# Nanobody mutations at the interface with a Paenibacillus PAS domain-containing protein

Target, a PAS domain-containing protein from Paenibacillus: MDEQLDRAPCGYVLMDDNRDVREVNATLCRLLGYEKQGICGSSFESLLTRSSQVFFQLYFLPLIKLNRSVEEMYLTLKTSSGGVLPVLLNASGAERDGGWVYDFILMPICRRMDYEQQIQQAKNASRQAREELERIEKLLKLKRDELARIQGSTPVE

Starting nanobody, numbered sequentially along the chain: QVQLVESGGGLVQAGGSLRLSCAASGSRFSRLIMGWYRQAPGKQRDFLAVILPNGGTHYADSVKGRFTISRDNAKNTAYLQMNSLKVEDTAVYYCAAVNPNEPDAPYWGQGTQVTVSS

Co-folded model of the target and the binder:
């Protein structure tokens, strides 16, 4: 593996057709907290959370076999510390020496997820404000209706 | 959210066939990725088969040629046809579903027992 790919600012994995990791770059090892020897030879799926294993099996594997590429797929990897690393996966397949291999680029997305959470929080606050305004409008209507009823039934003296 | 209910499990002799059904509710079924897993006692759930919304399928090597996944969008149901059953196929079978727009939240059924006797 050349030095540029080994230290690229994203994770790299070479997976074989048996779904075993054949190569991994230093960047991914650092991000996950594993040594290369702890990853190479193991199943790529073993690096995923259980929910991401299901998505990988149900969506990634059929899609890559049909289309030879997958772009911007969300996956969550497990770290050696017991934490998680959410990533975007880009993948392409190529035939080498009579078998298929798959190149994975894994980009951490924690900062993007923080931004998306801020947008959702703003949407929730807007919804709550709209609901409160609707409640106030209903109360004002009831008070106006009550006032009109009292004025209409009150003798002018 | 999506609720999944499996049915069709039971006792069958080796070499026999069985058809499992998975009825889905609570979401637009035609957009879901549907799959089947099984879990033998003391083991983790193993992937068996998946069918995409467009009809594309993929199978685990252990069941390829013997099992067929299908779907009926009009009935909101996925099926697993199991032929040439072996004692090793004895397990609880689970239906799974994934909305591609929410990939971190797979849905699971309760499971249905399949027992293959020799």
């Amino acid at each position: 593996m050349d030095e540029q790919l080994d230290r690229a600012p994203c994770g790299y994995v070479l997976m074989d057709d048996n779904r075993d990791v054949r190569e991994v770059n230093a960047t991914l090892c650092r991000l996950l907290g594993y040594e290369k020897q702890g990853i190479c030879g193991s199943s790529f799926e073993s690096l995923l959370t259980r929910s991401s294993q299901v998505f990988f099996q149900l969506y990634f594997l059929p899609l890559i076999k049909l289309n030879r590429s997958v772009e911007e797929m969300y996956l969550t990897l497990k770290t050696s510390s017991g934490g998680v690393l959410p990533v975007l996966l880009n993948a392409s397949g190529a035939e080498r020496d009579g078998g298929w291999v798959y190149d994975f680029i894994l980009m951490p997305i924690c900062r993007r997820m923080d931004y998306e959470q801020q947008i959702q929080q703003a949407k929730n606050a807007s919804r709550q404000a709209r609901e409160e305004l609707e409640r106030i409008e209903k109360l004002l209507k009831l008070k106006r209706d009550e006032l009109a009823r009292i004025q209409g039934s009150t003798p002018v003296e | 959210q999506v609720q999944l209910v499996e049915s069709g499990g039971g006792l069958v002799q080796a070499g026999g066939s069985l058809r499992l059904s998975c009825a889905a509710s609570g979401s637009r079924f035609s957009r879901l990725i549907m799959g089947w897993y099984r879990q033998a006692p003391g083991k983790q759930r193993d992937f068996l088969a998946v069918i995409l919304p467009n009809g594309g399928t993929h199978y685990a090597d252990s069941v390829k040629g013997r099992f067929t996944i299908s779907r009926d969008n009009a009935k909101n149901t996925a099926y697993l046809q199991m032929n040439s059953l072996k004692v090793e196929d004895t397990a609880v079978y689970y239906c799974a579903a994934v909305n591609p727009n929410e990939p971190d939240a797979p849905y699971w059924g309760q499971g249905t027992q399949v027992t293959v006797s020799s």

All structures and binding outcomes here come from computational prediction, and none has been measured experimentally.

## Contacts around target Phe55 and Leu58

The first step, G35Y in CDR1, reduces predicted binding relative to the starting nanobody, which serves as the template. Gly35 only grazes target Leu58, and with tyrosine in its place the complex has no reliable pose. Glycine has no side chain, so a plausible inference is that the ring needs more room than this spot offers.

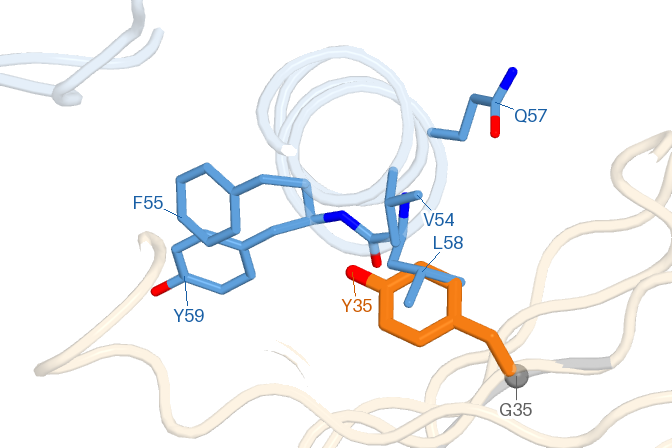
G35Y laid onto the template's pose near target Val54, Phe55, Gln57, Leu58 and Tyr59, with the old side chain gray, the new one orange and target residues blue. Throughout, dashed lines are the polar contacts of just the one model drawn; the description keeps to bonds found in a majority of the models.

V50L, in CDR2, also underperforms in silico. Val50 rests against Leu58 and Pro62 of the target, whereas the leucine variant cannot be placed with confidence. Both side chains are hydrophobic, which suggests that leucine's greater length or different branching is the difficulty.

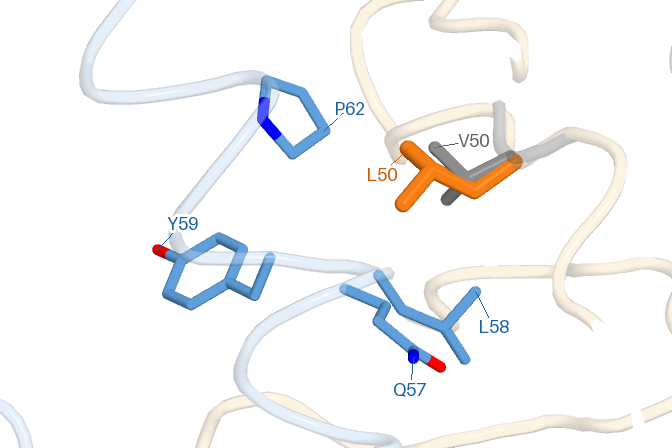
V50L laid onto the template's pose, with target Gln57, Leu58, Tyr59 and Pro62.

With P103S in CDR3, computed binding goes down. The template's proline lies against the aromatic target residues Phe55 and Tyr74, and the serine variant yields no dependable pose. Serine probably offers too little nonpolar surface, and it also releases proline's restraint on the loop backbone.

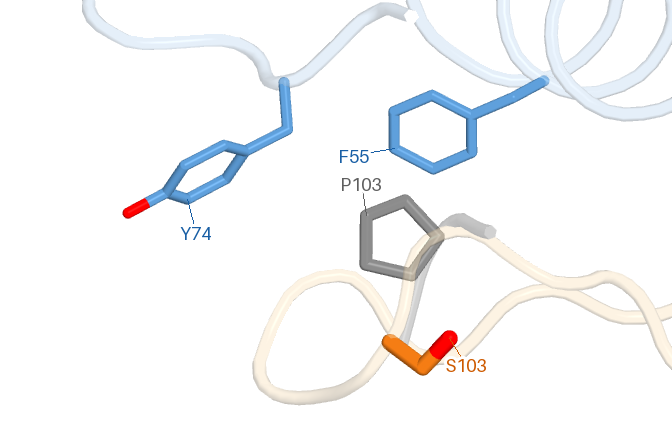
P103S, with target Phe55 and Tyr74.

A96K, at the base of CDR3, gives a predicted loss. Ala96 makes only marginal contact with target Leu58, and the lysine variant's placement is uncertain. A long, charged side chain may be hard to accommodate beside this hydrophobic residue.

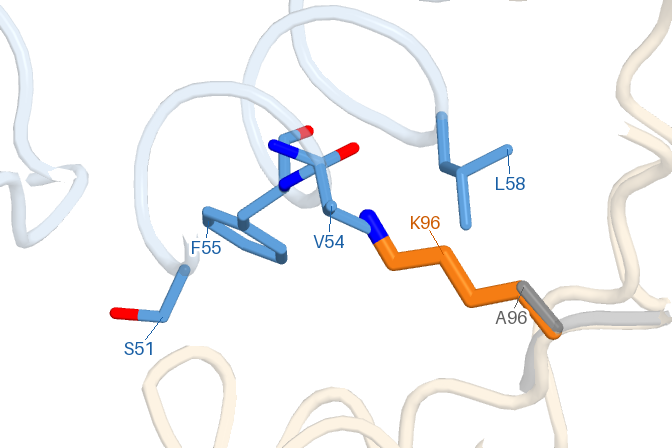
A96K laid onto the template's pose, with target Ser51, Val54, Phe55 and Leu58.

The CDR3 variant V98I is expected to be a weaker binder. Val98 sits against target Phe55, and although isoleucine adds just one carbon, no trustworthy pose results. A tight fit is a possible cause, but there are no new contacts to confirm it. The starting nanobody remains the template.

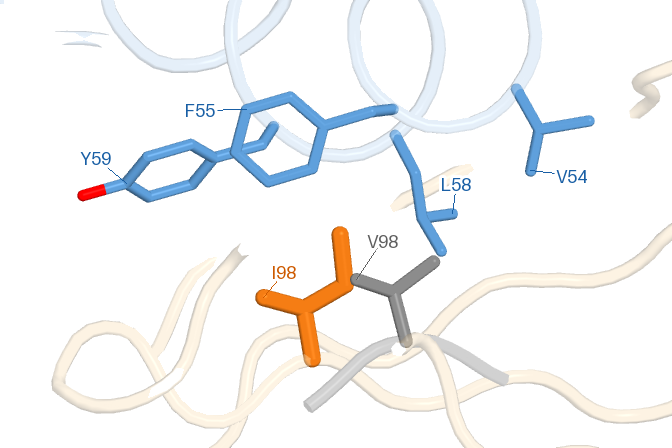
V98I, with target Val54, Phe55, Leu58 and Tyr59.

## CDR2 near target Pro62

H58D, in CDR2, improves predicted binding by a large margin. The binder's His58 leans on target Pro62, while Asp58 forms a salt bridge with Lys65, about a turn further along the same helix. Elsewhere, binder Pro103 loses its packing against target Phe55. The gain most likely comes from pairing a carboxylate with the lysine's positive charge, which a largely neutral histidine cannot do. H58D is carried into the template.

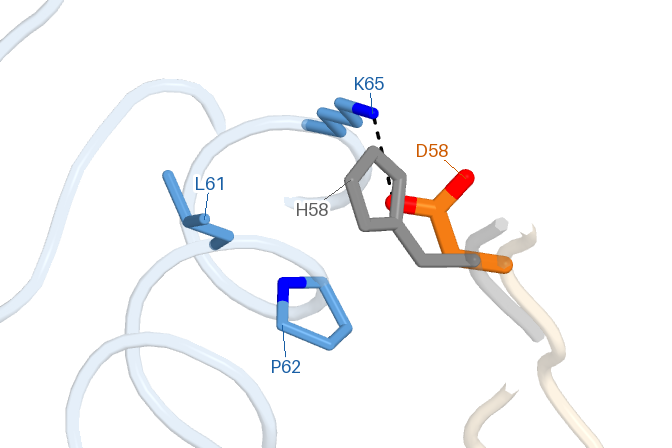
H58D, with target Leu61, Pro62 and Lys65.

## The CDR3 loop

Predicted binding is reduced by P103E. In this template Pro103 packs against target Tyr74, but glutamate only brushes Tyr74 and Phe55. Like serine, it is flexible and polar, and it appears to be a poor substitute for a compact ring beside aromatic side chains.

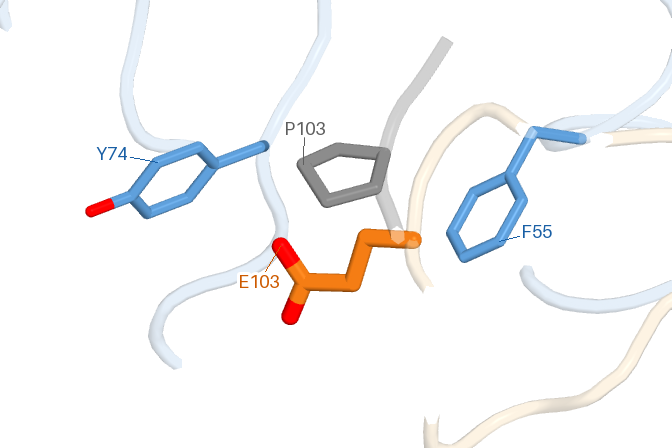
P103E, with target Phe55 and Tyr74.

D104G produces a large predicted loss. Asp104 forms hydrogen bonds with target Ser52 and Thr76, and glycine keeps no consistent contact with the target. The aspartate thus seems to tie CDR3 to both a helix and a strand, and glycine may loosen the loop as well as removing those bonds.

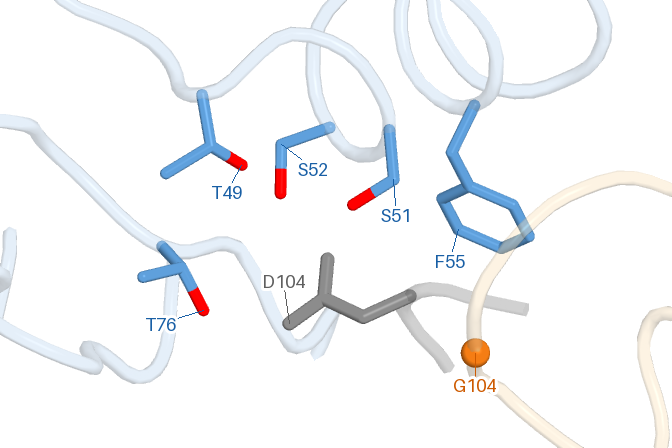
D104G, with target Thr49, Ser51, Ser52, Phe55 and Thr76.

The N99Y variant outperforms the template in silico. Asparagine and tyrosine alike barely reach target Phe55, so direct contacts do not explain the result. Binder Pro103 does regain its packing against Phe55, which raises the possibility that the tyrosine acts through the shape of the loop. N99Y joins H58D in the template.

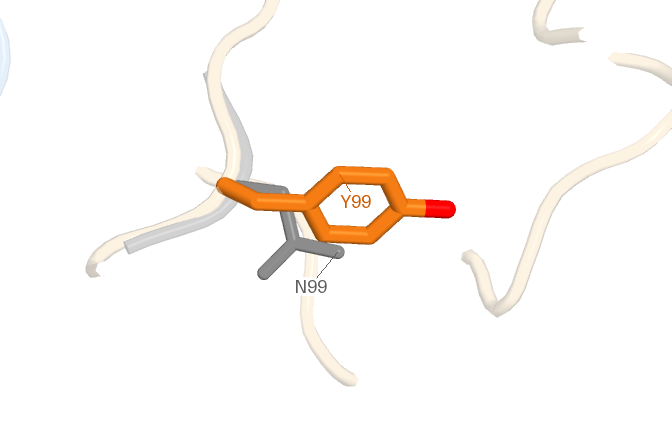
N99Y, with no target residue close enough to be drawn.

## Packing along the target helix and the adjacent strand

L52F, in CDR2, leaves predicted binding essentially unchanged. The binder's Leu52 contacts target Pro62, and phenylalanine keeps that contact while extending to Tyr59. However, binder Phe47 no longer packs against target Gln57, nor binder Asp58 against target Lys65. The added and lost contacts may cancel out, and the template retains leucine.

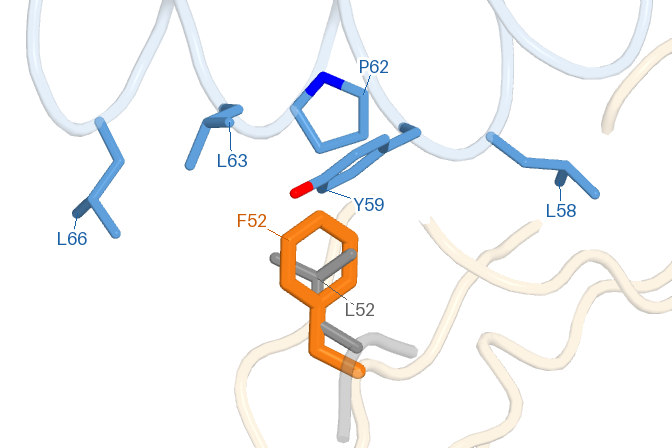
L52F, with target Leu58, Tyr59, Pro62, Leu63 and Leu66.

Computed binding falls sharply with P106F in CDR3. Proline and phenylalanine both lie against target Ser51 and Val54, so the contacts leave the loss unexplained. Proline may be needed to set the path of the loop, or the larger ring may sit awkwardly against the helix.

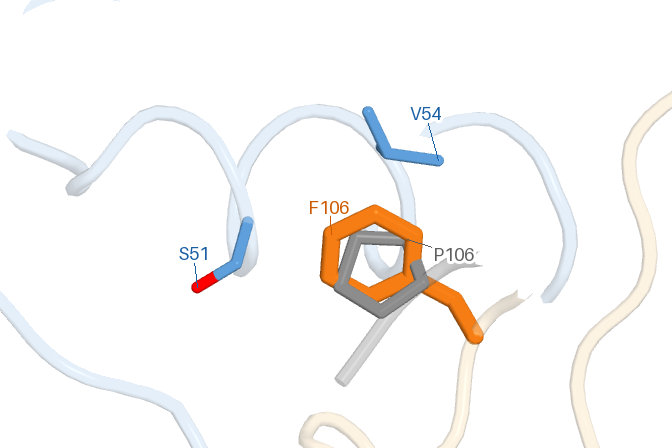
P106F, with target Ser51 and Val54.

P103A underperforms the template in silico. Pro103 now contacts both Phe55 and Tyr74 of the target, while alanine keeps only Tyr74. Binder Asn101 gains a hydrogen bond to target Tyr59 and binder Pro106 reaches Phe55, but these do not compensate. Since nonpolar alanine falls short, as do serine and glutamate, the position probably benefits from the shape and rigidity of proline itself.

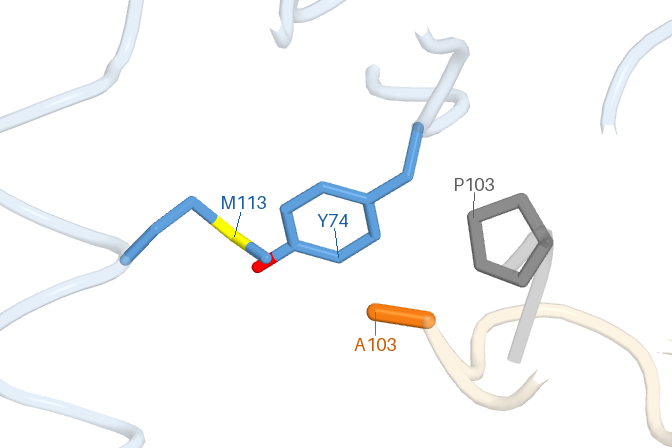
P103A, with the earlier binder laid onto the new pose and target Tyr74 and Met113 drawn.

In CDR1, I33L brings a predicted loss. Ile33 spans target Leu58 and Tyr59, whereas leucine contacts Tyr59 alone. The two side chains are isomers, so the difference probably lies in geometry: isoleucine branches at the beta carbon, close to the backbone, and that bulk may be what meets Leu58.

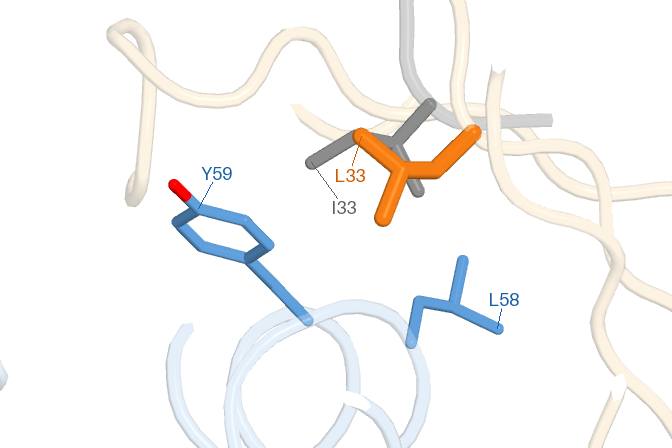
I33L, with target Leu58 and Tyr59.

## The CDR3 tip and neighboring loops

With P100E in CDR3, predicted binding stays about level. Pro100 packs against target Tyr59, and glutamate preserves the packing while adding a hydrogen bond to the same residue. The new bond may be offset by the cost of ordering and desolvating a flexible, charged side chain. Proline stays in the template.

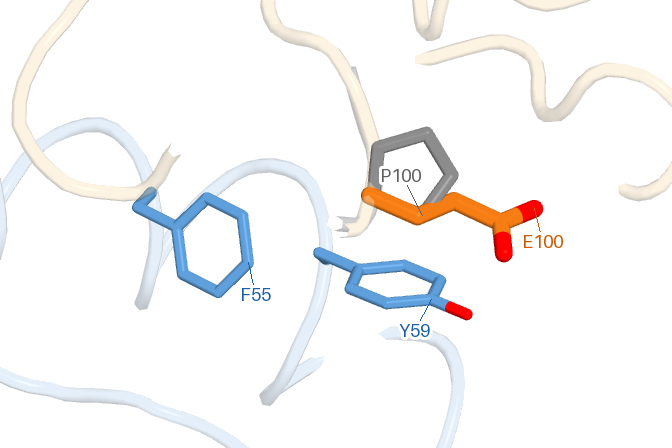
P100E, with target Phe55 and Tyr59.

The CDR3 variant E102D is expected to be a stronger binder. Glu102 has only a glancing contact with target Phe55, and Asp102 touches Phe55 and Arg112 just as lightly. The clearer change is at neighboring Pro103, which gains a backbone-to-backbone hydrogen bond with target Ser52 and packs against target Leu75. The shorter acid may let the loop settle closer to the target while keeping a negative charge near the arginine. E102D is added to the template.

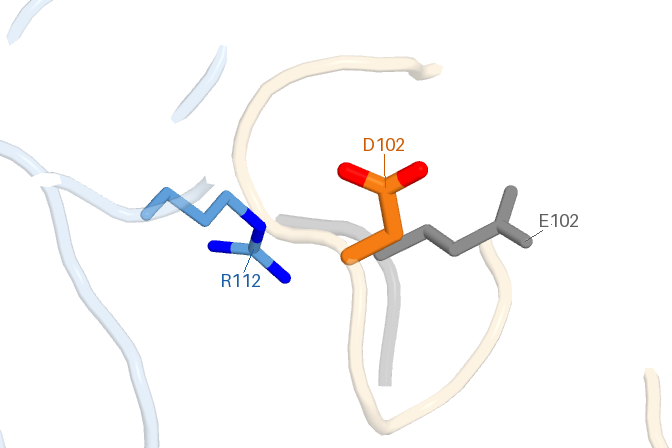
E102D, with target Arg112.

G56N, in CDR2, has no appreciable effect on computed binding. Gly56 has no persistent target contact, while asparagine reaches target Leu66. A polar amide against a leucine at the edge of the interface probably contributes little, and the mutation is not retained.

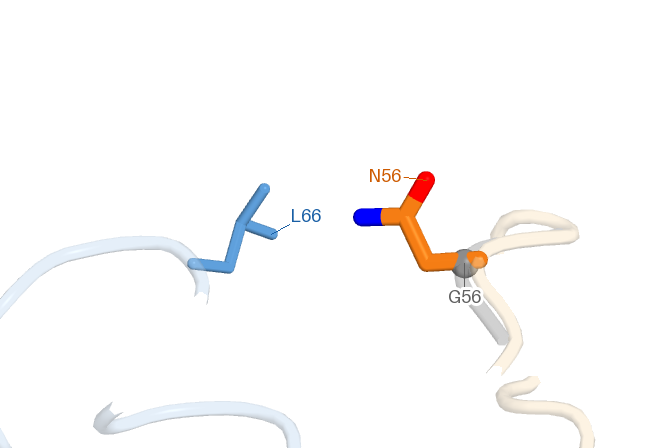
G56N, with target Leu66.

Predicted binding is greatly reduced by D104S in CDR3. In this template Asp104 forms a hydrogen bond with target Thr76 and a salt bridge with target Arg112, whereas serine merely skims Phe55. The effects extend further: binder Pro103 loses its backbone bond to target Ser52 and its packing against Phe55, and binder Asp58 loses its contact with target Pro62, although binder Pro106 picks up Phe55. Together with the glycine result, this suggests that the carboxylate anchors the loop and that a short, neutral hydroxyl cannot replace it.

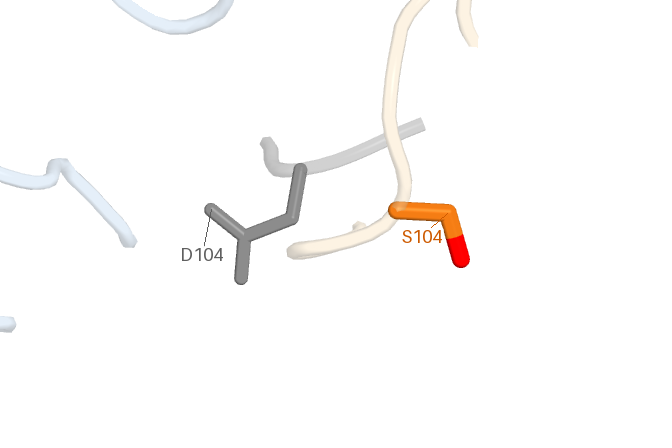
D104S, with the earlier binder laid onto the new pose and no target residue close enough to be drawn.

I33V, in CDR1, leaves predicted binding about the same. Valine keeps isoleucine's contacts with target Leu58 and Tyr59, and the binder's Leu52 now also reaches Tyr59. Valine shares the beta branch that leucine lacks, which supports the inference that branching matters more than size here. The template keeps isoleucine.

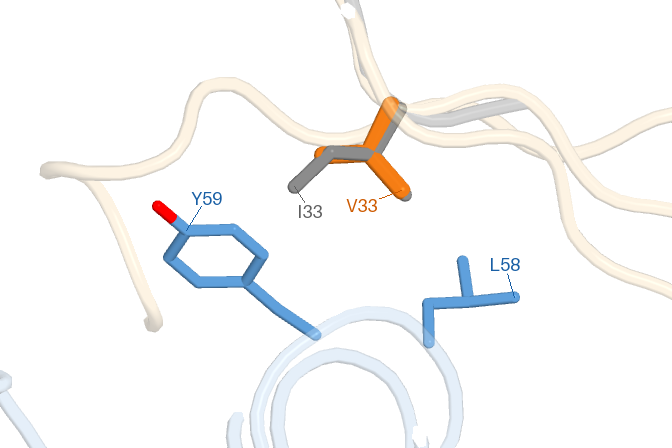
I33V, with target Leu58 and Tyr59.

## The complete interface

The best design overall carries H58D, N99Y and E102D. It far outperforms the starting nanobody in silico, and its interface is predicted with confidence.

Final nanobody: QVQLVESGGGLVQAGGSLRLSCAASGSRFSRLIMGWYRQAPGKQRDFLAVILPNGGTDYADSVKGRFTISRDNAKNTAYLQMNSLKVEDTAVYYCAAVYPNDPDAPYWGQGTQVTVSS

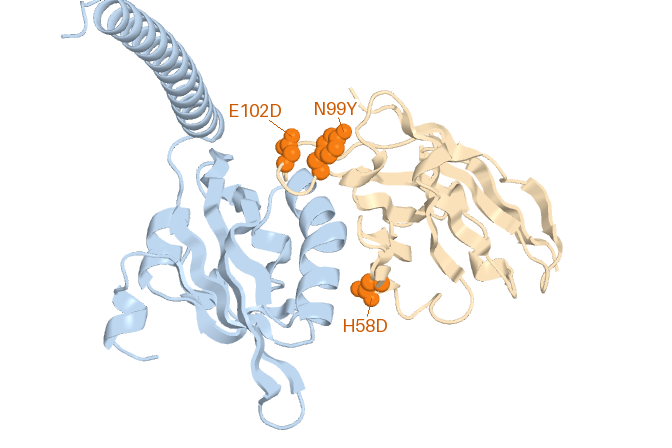
The whole final complex, with the target pale blue, the binder pale orange and the side chains that differ from the start shown as orange spheres.

The predictions favor a close-fitting hydrophobic surface over the target's helical residues Val54, Phe55, Leu58, Tyr59 and Pro62. On the binder, this means a beta-branched isoleucine or valine at 33, valine at 50 and 98, and proline at 103 and 106. Pro103 also reaches the target's strand at Tyr74 and Leu75, and its backbone bonds to target Ser52. The framework residues Tyr37, Phe47 and Trp108 complete the surface, with Tyr37 hydrogen bonding to target Gln57, although none of them is varied in these steps.

Around that surface, the predictions favor acidic side chains facing the target's positive charges. Binder Asp58 pairs with target Lys65, and binder Asp104 engages target Arg112 and Thr76, with the backbone of binder Asn101 also bonding to Arg112. Tyrosine at binder position 99 and aspartate at 102 are preferred despite little direct contact, possibly because they help position CDR3. Binder positions 52, 56 and 100 tolerate the substitutions tried, but their added contacts bring no predicted gain.

The changes to avoid, by these predictions, are larger side chains at binder positions 35, 50, 96 and 98, leucine at 33, and replacement of Pro103. The heaviest computed penalties come from placing phenylalanine at 106 or removing the carboxylate of Asp104.